The target is a polymer-forming cytoskeletal protein from Clostridium sp.

Target sequence: MENKSDMKISGSGSISSGVYNDIKISGSGGILGDVDCNDIKISGSASCKGEIKANNLKVSGSSSFYKDVEVKEFLKIM

Starting nanobody, numbered sequentially rather than by an antibody scheme: QVQLQESGGGLVQAGGSLRLSCAASGRTFSLNSMGWFRQAPGKEREFVATVILSNDEKVYADFVKGRFTLSRDNAKNMVYLQMNSLKPEDTAVYYCGAGERIMISRRPKRYDYWGQGTQVTVSS

A model of the two together, with the target as the first chain:
Amino acid sequence: MENKSDMKISGSGSISSGVYNDIKISGSGGILGDVDCNDIKISGSASCKGEIKANNLKVSGSSSFYKDVEVKEFLKIM
Amino acid sequence: QVQLQESGGGLVQAGGSLRLSCAASGRTFSLNSMGWFRQAPGKEREFVATVILSNDEKVYADFVKGRFTLSRDNAKNMVYLQMNSLKPEDTAVYYCGAGERIMISRRPKRYDYWGQGTQVTVSS
């Protein structure tokens, strides 16, 4: 059993570098460094300044990705 | 394994257009990302545009600003780069790169296969 945390931003906030389970951003958020996670869903606004490794990534809001994004299964940017 | 062949480069005046093509052959079913990079003399290879082949998601470098459009013909294993409103600073050798990972990367080292390049020269 992995000790990974979910991260949820529904107001304003930032996510530090790290290994997470699921990440959900539905407000205004930032990813400040490299993240490795299961699923990432952004339906608000995000600035992603680190490398992202995930199984699935979905973006339906406004986001900027400044470094590499790699997924194992699915990547969708609407 | 996978071979990439670029074509369509040439000499054009500023404001003009060119369409680059990249044909993939070999074990193309293993590819998940393809893209265009460029290299001016004395500089490192620079990201231009990339596409994820499974779902047609595309990402462009900021300097493109809508001037270039990446498109594909899945049946022919072809990727295209339509370049409009060309500027002298777009002068470079343009390379097609391809990778087996599902990714968006600006780093050339993340791509497994490369073509020979096609020269684009934009005169002022």

All structures and binding effects described here are computed, and none has been measured.

Q: Ser105, in the binder's CDR3, rests against the target's Asp68 and hydrogen-bonds to it. What does S105N do?

A: It is predicted to weaken binding greatly, and the model can no longer place the binder reliably. Asparagine also forms hydrogen bonds, but its longer amide probably fits poorly where a short hydroxyl meets Asp68.

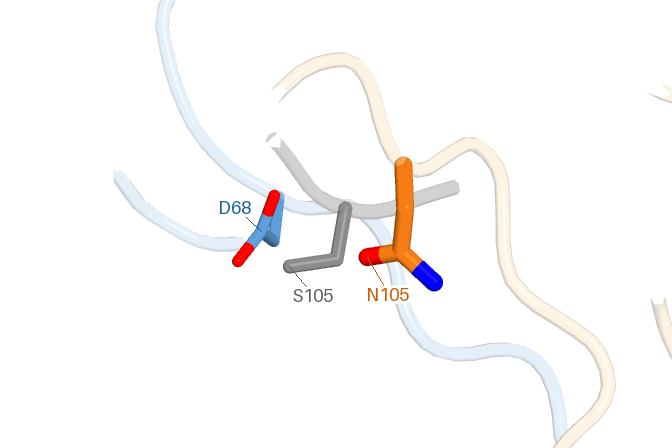
S105N beside the target's Asp68, with the old side chain gray, the new one orange and target residues blue. Each close-up shows one of several predicted models, with close polar atoms joined by dashes; some don't hold up in repeat predictions, and the text doesn't count them.

Q: Ile102 in CDR3 lies against the target's Val71, and their backbones are hydrogen-bonded. How does I102M fare?

A: A large weakening of binding is predicted, with no dependable bound structure. Isoleucine branches next to the backbone and favors an extended strand, so flexible methionine may support this pairing less well.

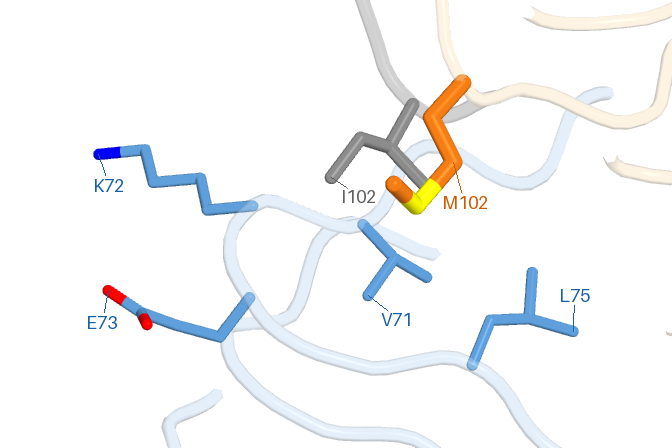
I102M with the target's Val71, Lys72, Glu73 and Leu75.

Q: In CDR3, Arg101 and Met103 both touch the target's Glu70, and Arg101 forms a salt bridge with it. What happens with R101K and M103I together?

A: The pair is predicted to strengthen binding, and this design becomes the parent sequence, on which further changes are made. Lys101 keeps the contact and salt bridge with Glu70, while Ile103 only grazes the target's Val69. Nearby, Ile102 now meets the target's Leu75 and Arg110 settles against Asp68. The loop may sit more snugly, but this design alone cannot credit either change.

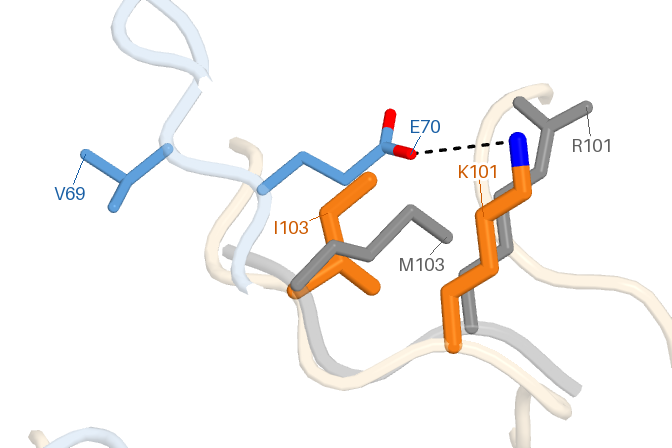
R101K and M103I with the target's Val69 and Glu70.

Q: The binder's Ile103 just brushes the target's Val69. What follows from I103W?

A: Binding is predicted to weaken sharply, and the binder's placement becomes uncertain. The bulky indole may crowd the stretch of CDR3 that runs along the target's strand.

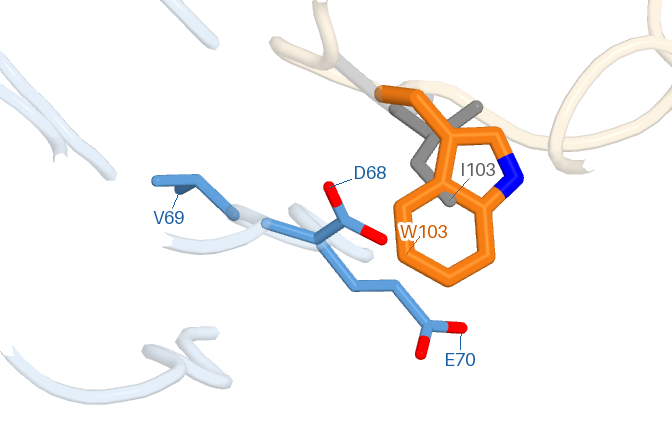
I103W with the target's Asp68, Val69 and Glu70.

Q: Arg106 in CDR3 hydrogen-bonds to the backbone of the target's Phe65. What is the effect of R106G?

A: The change is predicted to weaken binding greatly, leaving no trustworthy model of the complex. Glycine removes a large side chain from this edge of the site and may also loosen the loop.

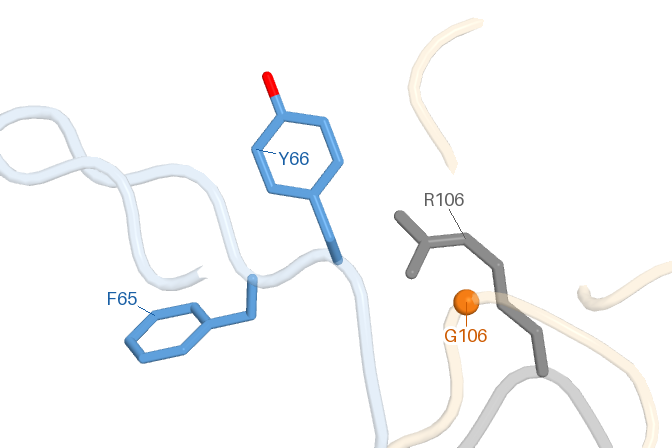
R106G, overlaid on the parent's pose, with the target's Phe65 and Tyr66.

Q: Ile103 has only its light touch on the target's Val69. What does I103M do with Lys101 in place?

A: Predicted binding is about unchanged, and the parent keeps Ile103. Methionine leans on Glu70 again, while Ile102 loses its contact with Leu75. Since the two residues perform alike here, the earlier gain probably owes more to R101K.

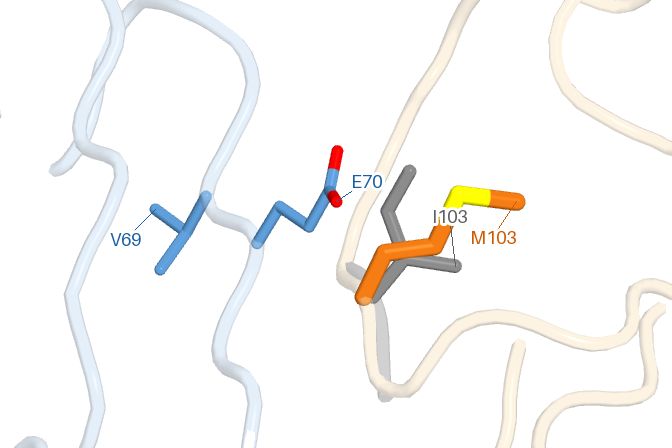
I103M with the target's Val69 and Glu70.

Q: The binder's Arg106 reaches the backbone of the target's Phe65. How does R106V compare?

A: It is predicted to weaken binding severely, and no reliable docking emerges. Valine restores some bulk relative to glycine, but is probably too short to reach across this patch.

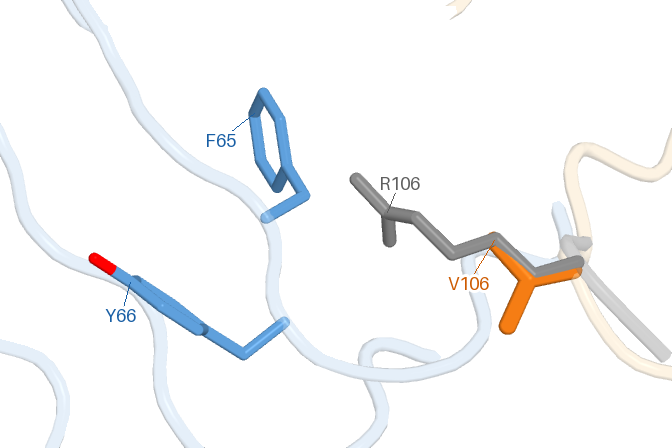
R106V with the target's Phe65 and Tyr66.

Q: Arg110 in CDR3 lies against the target's Asp68 and forms salt bridges with Asp68 and Glu70. What comes of R110L?

A: The prediction is for much weaker binding, with the binder's position unresolved. Leucine cannot pair with carboxylates, so the likely cause is the loss of a positive charge beside this acidic pair.

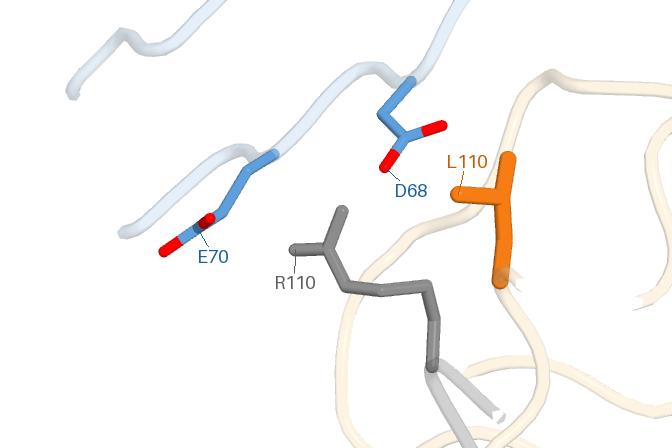
R110L with the target's Asp68 and Glu70.

Q: Glu57 in CDR2 touches the target's Leu75, Lys76 and Ile77 and hydrogen-bonds to the Ile77 backbone. What does E57T do?

A: It is predicted to strengthen binding greatly and joins the parent sequence. Thr57 still rests on Lys76 and Ile77, but this model shows neither the Leu75 contact nor the hydrogen bond. The contacts do not explain the gain, though a short, neutral, strand-favoring residue may sit more easily against this target strand.

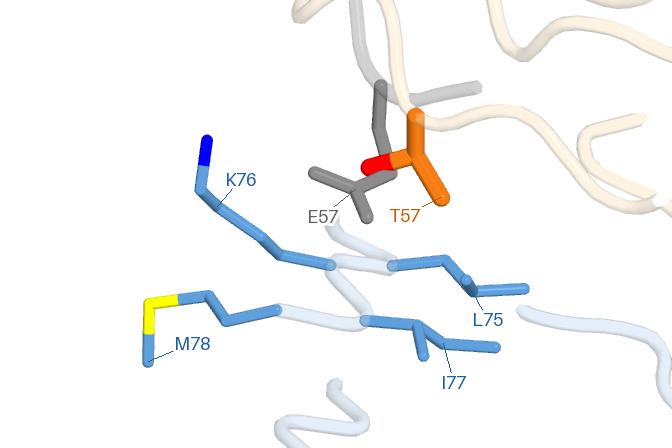
E57T with the target's Leu75, Lys76, Ile77 and Met78.

Q: The binder's Ser105 touches and hydrogen-bonds to the target's Asp68. What about S105T?

A: Threonine is predicted to strengthen binding, so the change is carried forward. The hydrogen bond to Asp68 remains, although the close packing does not. Unlike asparagine, threonine keeps the hydroxyl at the same reach, and its branch may steady the loop.

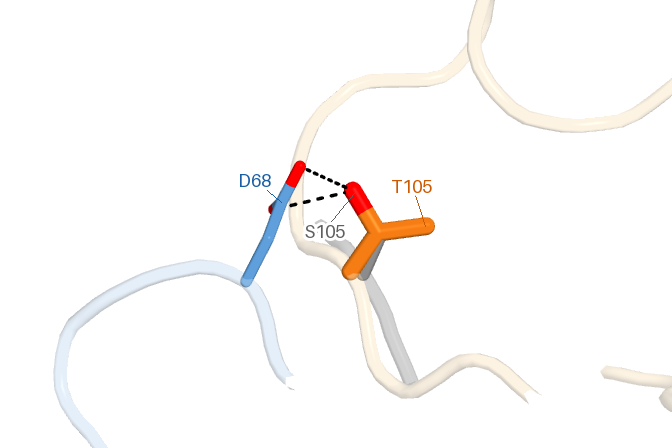
S105T with the target's Asp68.

Q: Arg107 in CDR3 forms salt bridges with the target's Glu51 and Asp68. How does R107K fare?

A: This change is predicted to weaken binding. Lysine keeps the bridge to Glu51 but merely touches Asp68, while the backbone of the binder's Arg106 gains a hydrogen bond to Asp68. Arginine's broad guanidinium group probably spans the two acids better than lysine's amine.

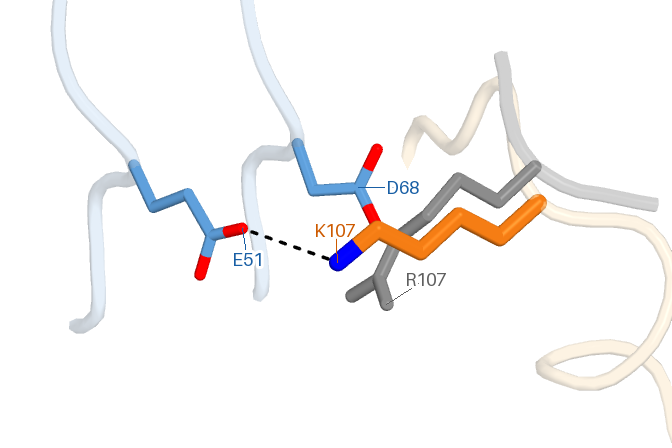
R107K with the target's Glu51 and Asp68.

Q: The binder's Ile102 pairs backbones with the target's Val71 and now nestles among Val71, Glu73 and Leu75. What is the effect of I102Y?

A: Binding is predicted to weaken greatly. Tyrosine keeps those contacts, reaches Lys72 and hydrogen-bonds to the Glu73 backbone, and the binder's Ile52 meets Leu75. However, the binder's Asn55 loses its backbone hydrogen bond to Lys76, and Arg106 no longer rests on Tyr66. The ring may gain local contacts by shifting the rest of the interface. Like methionine, it also lacks isoleucine's compact branched shape.

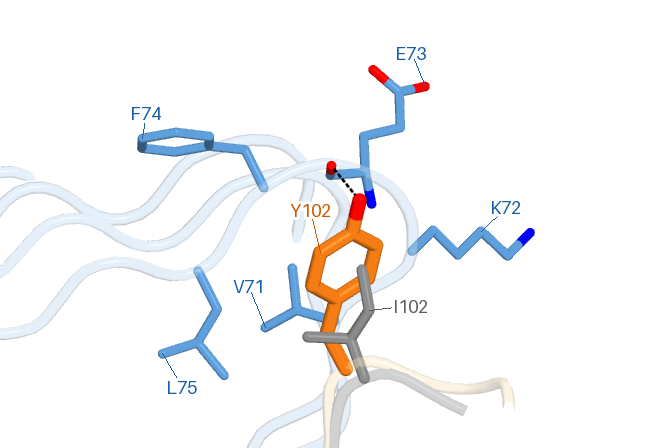
I102Y with the target's Val71, Lys72, Glu73, Phe74 and Leu75.

Q: Leu31 in CDR1 has no lasting contact with the target. What does L31I do?

A: Little difference in binding is predicted, and Leu31 stays. Isoleucine makes no steady contact either, as might be expected of a conservative swap away from the interface.

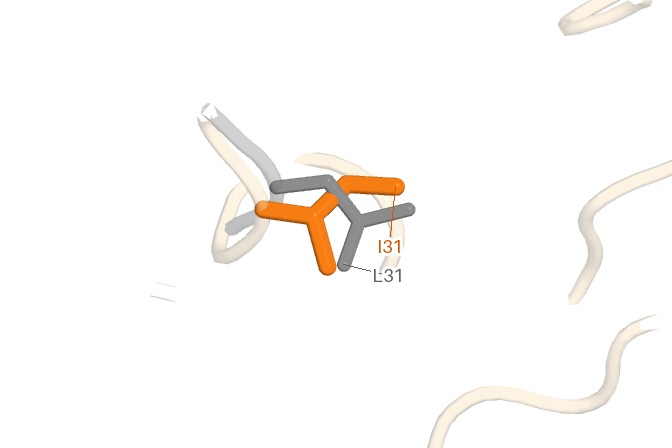
L31I, with no target residue near enough to draw.

Q: Gly99 in CDR3 makes no consistent contact with the target. What happens with G99L?

A: Predicted binding stays about level, and the change is not kept. Leu99 does not engage the target, yet the loop's contacts shift. Ile103 and Thr105 come against Asp68, while Arg106 loses its hold on Tyr66 and Arg107 its bridge to Glu51. These gains and losses may roughly cancel.

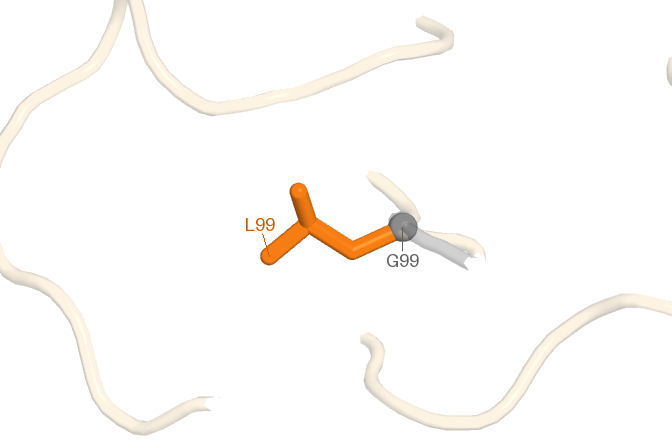
G99L, with no target residue close enough to be shown.

Q: In the current parent sequence, Ile103 rests on the target's Glu70. How does I103V compare?

A: Valine is predicted to weaken binding. It only skims Val69 and Glu70, so it is probably a little too short. Alongside the methionine and tryptophan designs, this suggests a preference for a medium-sized nonpolar side chain.

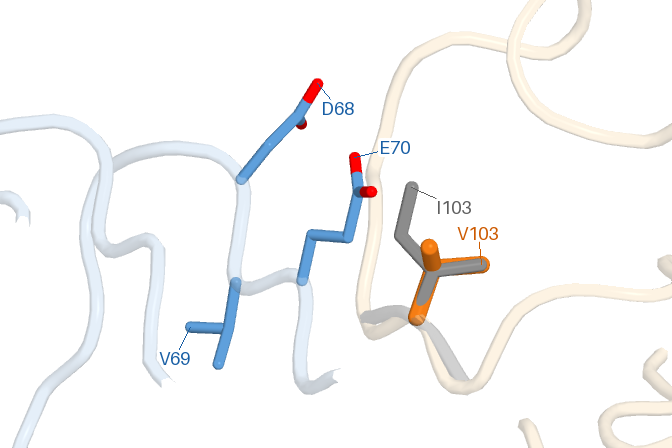
I103V with the target's Asp68, Val69 and Glu70.

Q: The binder's Arg106 now hydrogen-bonds to the backbones of the target's Phe65 and Tyr66 and lies against Tyr66. What does R106F do?

A: Binding is predicted to be much the same, and the parent retains arginine. Phenylalanine gives up those hydrogen bonds but lies across Phe65, Tyr66 and Lys67, and its backbone hydrogen-bonds to Asp68. Given the glycine and valine designs, size and reach seem to matter more here than charge.

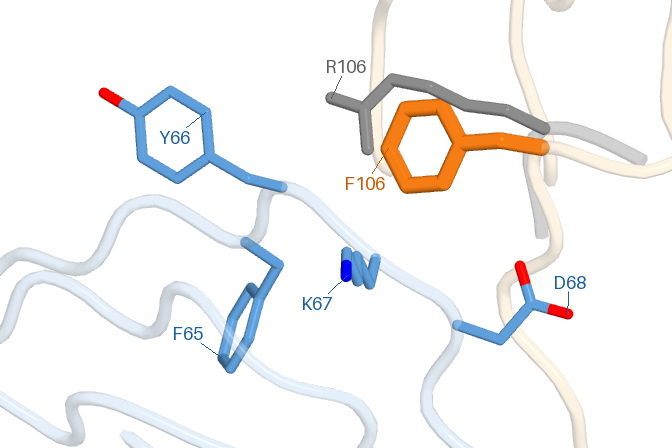
R106F with the target's Phe65, Tyr66, Lys67 and Asp68.

Q: The binder's Arg110 forms salt bridges with the target's Asp68 and Glu70. What follows from R110Y?

A: It is predicted to weaken binding greatly, and the complex cannot be modelled with confidence. Tyrosine offers size and a hydroxyl but, like leucine, no positive charge, which this acidic pair appears to need.

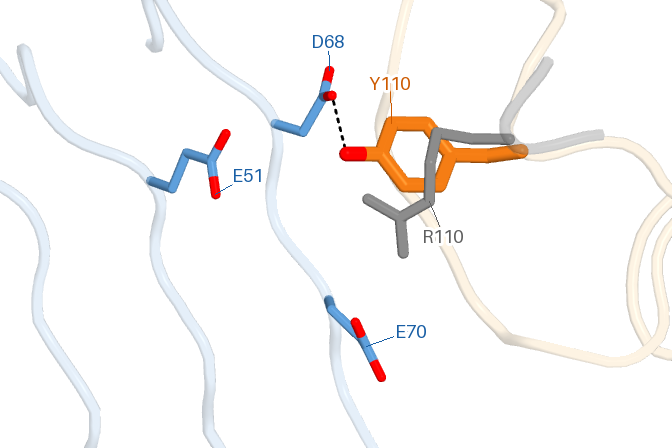
R110Y with the target's Glu51, Asp68 and Glu70.

The best design overall carries E57T, R101K, M103I and S105T. It has a confidently modelled interface and is predicted to bind far more strongly than the starting nanobody.

Its sequence: QVQLQESGGGLVQAGGSLRLSCAASGRTFSLNSMGWFRQAPGKEREFVATVILSNDTKVYADFVKGRFTLSRDNAKNMVYLQMNSLKPEDTAVYYCGAGEKIIITRRPKRYDYWGQGTQVTVSS

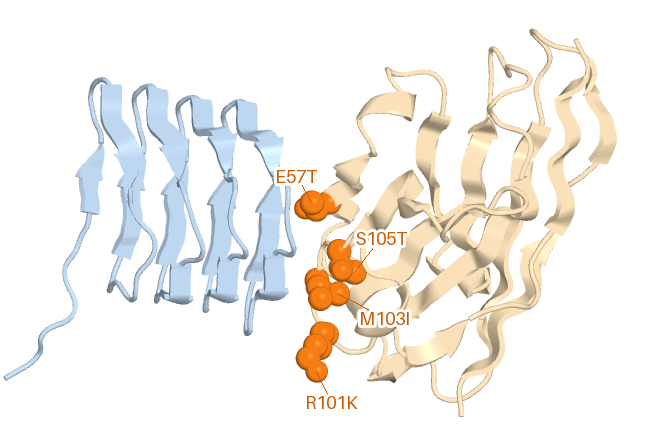
The whole final complex, with the target pale blue, the binder pale orange and side chains that differ from the start as orange spheres.

Against this target, the predictions favor a CDR3 that pairs backbones with an exposed strand, joining the binder's Ile102 and Ile104 to the target's Val71 and Val69, with both side chains covering Leu75. Binder position 102 does best with compact, branched isoleucine, and 103 with isoleucine or methionine. Lysine suits 101, beside the target's Glu70.

The target's acidic Glu51, Asp68 and Glu70 favor arginines at binder positions 107 and 110 and a short hydroxyl, preferably threonine, at 105. Position 106 needs a large side chain, arginine or phenylalanine, near the target's Phe65 and Tyr66. In CDR2, Asn55 and Thr57 hold the target strand from Leu75 to Ile77, with threonine strongly preferred over glutamate at 57.

The predictions argue against methionine or tyrosine at binder position 102, tryptophan or valine at 103, asparagine at 105, small residues at 106, lysine at 107 and loss of the charge at 110.